# Shaping a minibinder against a bird lectin-like receptor

The surface this binder covers is a patch of strands and neighbouring loops, rich in tyrosines and interspersed with polar and charged side chains. It belongs to killer cell lectin-like receptor subfamily B member 1F from perching birds (Passeriformes). All structures and binding effects described here are predicted by computer, and none is measured in a laboratory.

The target sequence, possibly one domain of the protein: MAENVINSDLNLPEPPRARLHTIPDGQGCPPPWKKHGRKCYFFSPERESKDWNASRAECTAMDSDLLVIDSKKELSYLLSQSIQNYYLLGLTRSPEEQKWKWINNVEHDPAMFHISGPYRDYQCTVIGYGEVQTAPCGGSTTTQNMCEKAATISNRHL

The starting binder, 81 residues long: MLEALSEEDIDRVIELLKRRFQEVERRAERRGSATPEEAEEIAELLRLLARLARFEFYPPSPEELREAARQVERFLEAVAQ

At the outset, the binder's first helix meets target Gln84, and its second lies against target Tyr86 and Tyr129. The loop that follows rests beside target residues Ser116 to Tyr119.

## 1. Position 58

What happens if we change binder tyrosine 58 to glutamate? Computed binding goes down sharply, and the starting design stays. The tyrosine lies against target Gly117, Pro118, Tyr119, Tyr122 and Gln133, and hydrogen-bonds to Thr134 and the Ser116 backbone. The variant cannot be placed reliably, probably because a short, charged side chain cannot replace that broad ring.

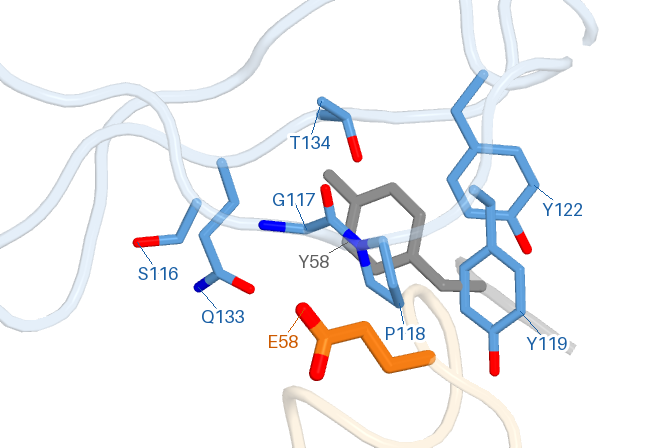
Tyrosine 58 (gray, old) to glutamate (orange, new), with target residues in blue, including Tyr119, Tyr122 and Thr134. Dashes in these pictures mark polar contacts in a single prediction; the discussion ignores those that don't recur across predictions.

## 2. Positions 18, 21 and 53

What about lysine 18 to glutamine, phenylalanine 21 to tryptophan and alanine 53 to isoleucine? The trio scores far below the start and is dropped. Binder Lys18 and Phe21 normally contact target Gln84, while binder Ala53 nestles against target Tyr86 and Tyr129. Extra bulk may crowd the interface, but no dependable complex emerges to show it.

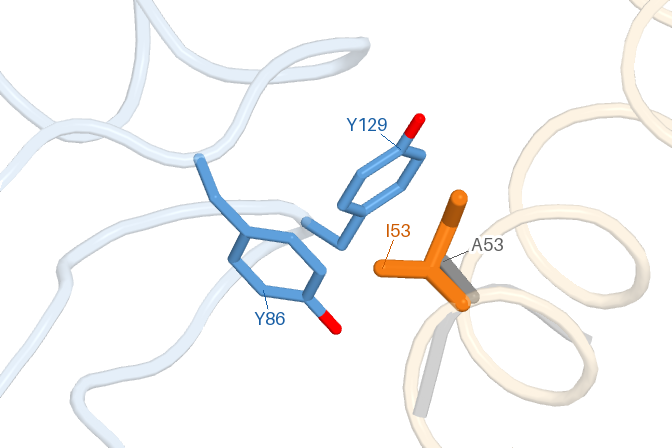
Alanine 53 to isoleucine, overlaid on the earlier design's pose beside target Tyr86 and Tyr129.

## 3. Position 57

How does phenylalanine 57 to leucine fare? It comes out ahead in the prediction and becomes the best design so far. Leucine keeps the contact with target Tyr86 and the backbone hydrogen bond to target Tyr122, while trading target Val126, Ala135 and Pro136 for Gln133. Binder Tyr58 loses its bond to target Ser116, so the smaller, branched side chain may fit well enough to offset that loss.

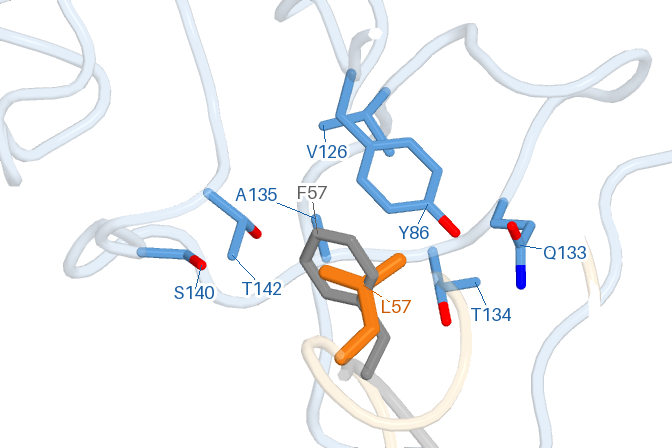
Phenylalanine 57 to leucine, near target Tyr86, Val126, Gln133 and Ala135.

## 4. Positions 21 and 50

With Leu57 in place, what follows from phenylalanine 21 to glycine and alanine 50 to isoleucine? Computed binding falls steeply, and neither is kept. Glycine removes a ring that rests on target Ile83 and Gln84, and it tends to loosen helices. Isoleucine adds bulk where alanine only grazes target Tyr129. Either could explain why the binder's placement becomes uncertain.

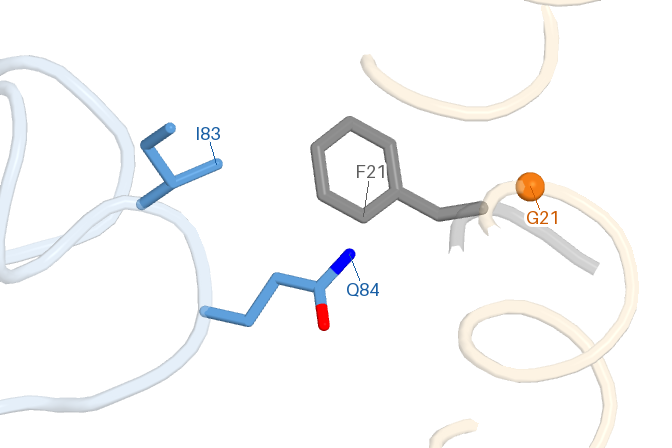
Phenylalanine 21 to glycine, beside target Ile83 and Gln84.

## 5. Position 58

Where does tyrosine 58 to arginine land? Far below the best design so far, with no trustworthy docking, so tyrosine stays. Arginine can donate hydrogen bonds, but it probably cannot reproduce the ring's fit against target Gly117 to Tyr119. Both charges have now fared badly here, which suggests that this site favors a neutral aromatic.

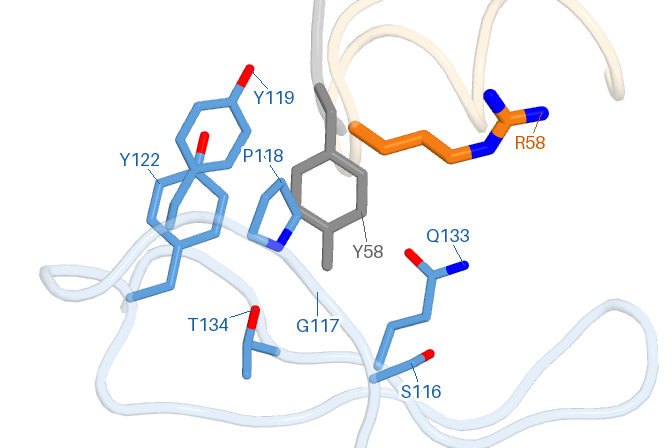
Tyrosine 58 to arginine, among target Pro118, Tyr119, Tyr122 and Thr134.

## 6. Positions 56 and 57

What if we change glutamate 56 to aspartate and leucine 57 to alanine? The pair comes out far behind in the prediction and is set aside. Binder Glu56 leans on target Thr142, and binder Leu57 on target Tyr86 and Gln133. Shorter side chains may fail to reach these partners, though the modelled complex is too uncertain to confirm it.

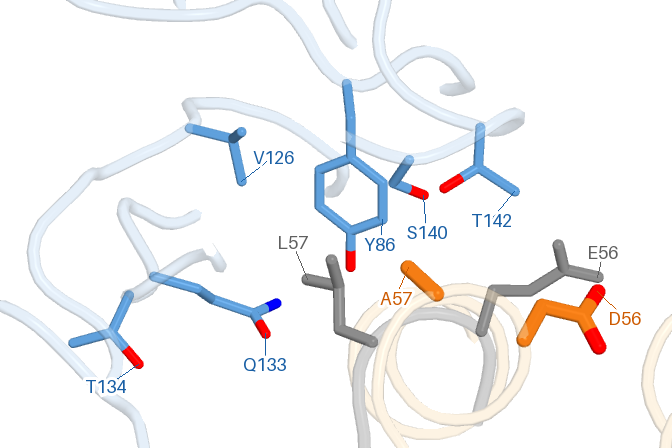
Leucine 57 to alanine and glutamate 56 to aspartate, near target Tyr86, Gln133 and Thr142.

## 7. Positions 54 and 57

How do arginine 54 to methionine and leucine 57 to methionine compare? They score far below the best design so far and are discarded. Methionine cannot form the salt bridge that binder Arg54 makes with target Glu131, and it is more flexible than the leucine lying against target Tyr86. Both changes may contribute to the lack of a settled binding mode.

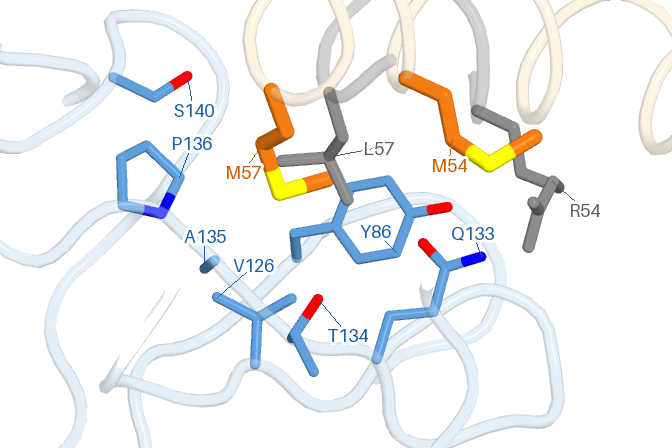
Leucine 57 and arginine 54 to methionine, near target Tyr86, Val126 and Gln133.

## 8. Positions 46 and 53

What comes of leucine 46 to valine with alanine 53 to valine? Computed binding goes down a long way, so both are left behind. Binder Leu46 touches target Ile83, which valine may not reach. At binder position 53, valine may crowd target Tyr86 and Tyr129. It also suits helices less well than either original, but without a credible complex these remain inferences.

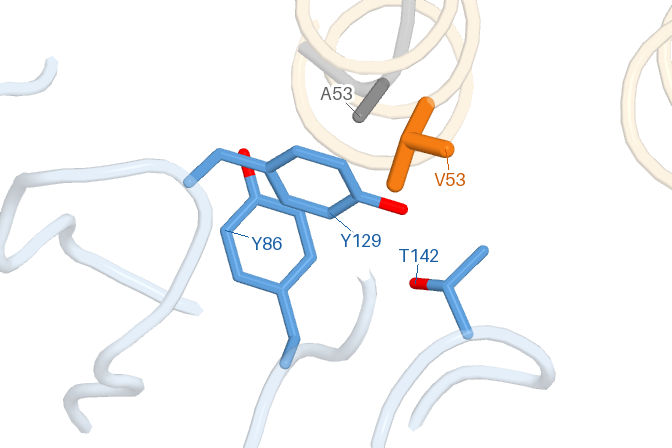
Alanine 53 to valine, beside target Tyr86, Tyr129 and Thr142.

## 9. Positions 11 and 21

Which way do aspartate 11 to lysine and phenylalanine 21 to tyrosine move the design? Computed binding goes up, and both are carried forward. Lysine brushes target Thr141, where aspartate has no lasting contact. Tyrosine keeps a ring against target Gln84 but leaves target Ile83. These modest shifts do not reveal which substitution matters.

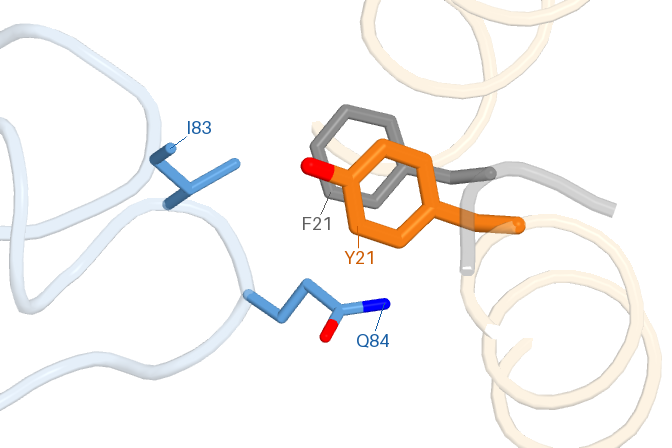
Phenylalanine 21 to tyrosine, beside target Ile83 and Gln84.

## 10. Positions 49, 56 and 57

What do leucine 49 to phenylalanine, glutamate 56 to methionine and leucine 57 to methionine do together? They fall far behind in the prediction, and none is adopted. The original side chains rest on target Tyr129, Thr142 and Tyr86 respectively, while the variant finds no convincing position. Methionine 57 recurs from step 7, making it a suspect, though it is never tested alone.

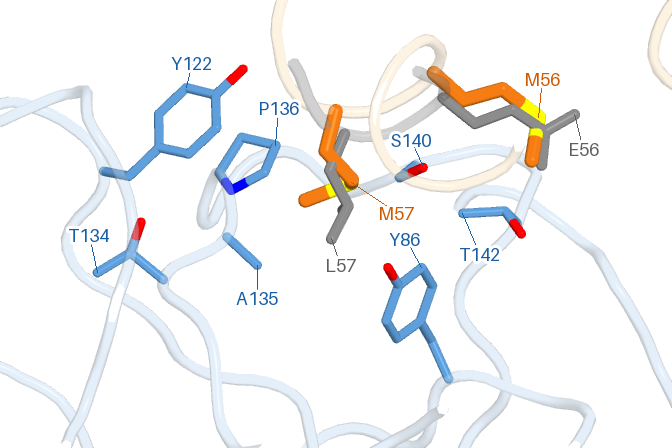
Leucine 57 and glutamate 56 to methionine, overlaid on the earlier pose near target Tyr86, Tyr122 and Thr142.

## 11. Positions 15 and 54

How about glutamate 15 to leucine and arginine 54 to glutamine? This variant scores below the best design so far and is not kept. Binder position 15 has no regular target partner in either form. Neutral Gln54 only skims target Tyr86, Glu131 and Gln133, so the lost salt bridge is a likely cause. Binder Gln22 also loses its hydrogen bond to target Gln84, and binder Tyr58 its contact with target Gln133.

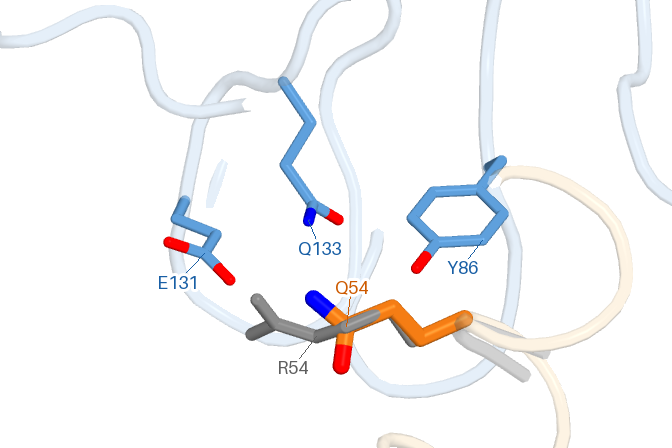
Arginine 54 to glutamine, near target Tyr86, Glu131 and Gln133.

## 12. Positions 18, 53 and 56

What is the effect of lysine 18 to arginine, alanine 53 to threonine and glutamate 56 to methionine? Computed binding drops heavily, and all are dropped. Binder Lys18 hydrogen-bonds to the backbone of target Gln84 while sitting near the positive target Arg47, and arginine would retain that repulsion. Threonine again enlarges binder position 53. The docking is too doubtful to separate these possibilities.

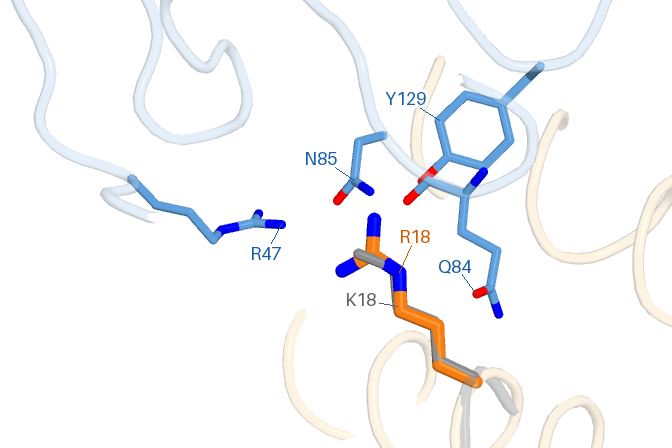
Lysine 18 to arginine, overlaid on the earlier pose near target Arg47, Gln84, Asn85 and Tyr129.

## 13. Positions 49 and 53

Where do leucine 49 to valine and alanine 53 to arginine leave us? The variant comes out far behind in the prediction, so the design is unchanged. Both original residues touch target Tyr129, and the new pair yields no reliable arrangement. Valine may fall short of that ring, while arginine may need more room than target Tyr86 and Tyr129 allow.

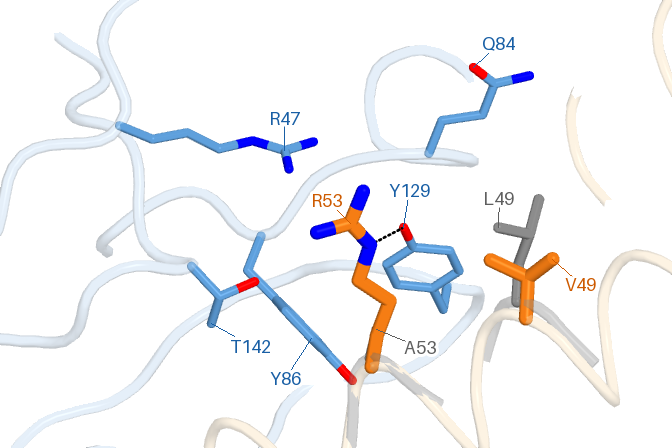
Alanine 53 to arginine and leucine 49 to valine, near target Arg47, Tyr86 and Tyr129.

## 14. Position 76

How does the design respond to leucine 76 to phenylalanine? It scores about level with the best design so far, and leucine stays. This position lies in the binder's third helix, where neither side chain consistently meets the target, which probably explains the indifference.

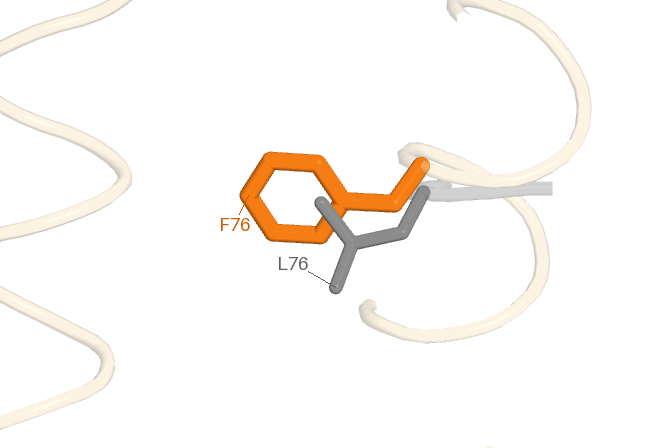
Leucine 76 to phenylalanine, with no target residue near enough to draw.

## 15. Positions 14 and 22

What follows from isoleucine 14 to leucine and glutamine 22 to asparagine? The pair scores above the best design so far and replaces it. Binder position 14 still lacks a persistent target contact, and the shorter Asn22 preserves the hydrogen bond to target Gln84. Nearby, binder Lys18 gains a hydrogen bond to target Tyr129, binder Tyr21 shifts from target Gln84 to Ile83, and binder Leu46 leaves target Ile83. A subtle resettling of the first helix may account for the gain.

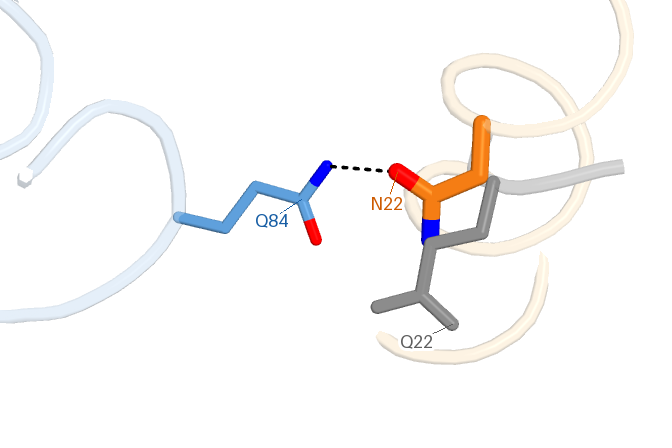
Glutamine 22 to asparagine, beside target Gln84.

## 16. Positions 25, 28 and 56

What happens with glutamate 25 to threonine, alanine 28 to valine and glutamate 56 to leucine? Computed binding goes up, and all three are kept. Binder positions 25 and 28 have no stable target contact before or after. Leucine takes over glutamate's contact with target Thr142, perhaps suiting its methyl group better, and binder Lys11 gains a hydrogen bond to target Thr141. The credit belongs to the combination.

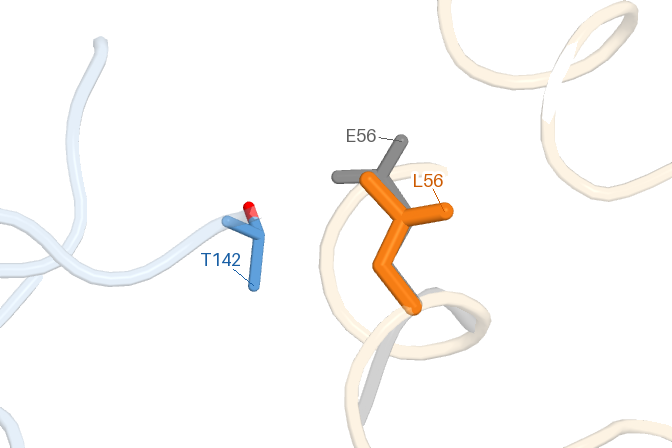
Glutamate 56 to leucine, beside target Thr142.

## What this target wants from a binder

The design from step 16 is the overall best. It scores far above the start, and its interface is predicted with confidence.

Its sequence: MLEALSEEDIKRVLELLKRRYNEVTRRVERRGSATPEEAEEIAELLRLLARLARFLLYPPSPEELREAARQVERFLEAVAQ

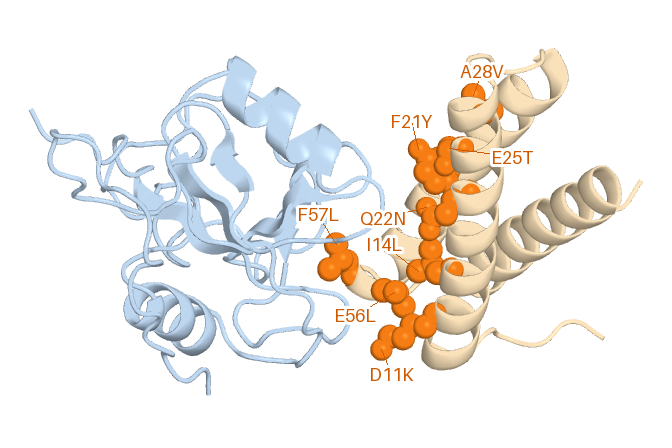
The final complex, with the target pale blue, the binder pale orange and side chains that differ from the start as orange spheres.

The predictions favor an interface centred on the end of the binder's second helix and the loop beyond it. The clearest evidence comes from single substitutions. Binder position 58 favors tyrosine, which lies along the target's Gly117 to Tyr119 loop and hydrogen-bonds to Thr134. Binder position 57 favors leucine over phenylalanine against target Tyr86.

Combined substitutions support more tentative preferences: a small alanine at binder position 53 against target Tyr86 and Tyr129, arginine at 54 to pair with target Glu131, and leucines at 49 and 56 against target Tyr129 and Thr142. On the first helix, the favored design surrounds target Gln84 with binder Lys18, Tyr21 and Asn22, while binder Lys11 reaches target Thr141.

The predictions argue against glutamate or arginine at binder position 58. With less certainty, they also disfavor enlarging position 53, removing the positive charge at 54, placing alanine or methionine at 57, and placing glycine or tryptophan at 21.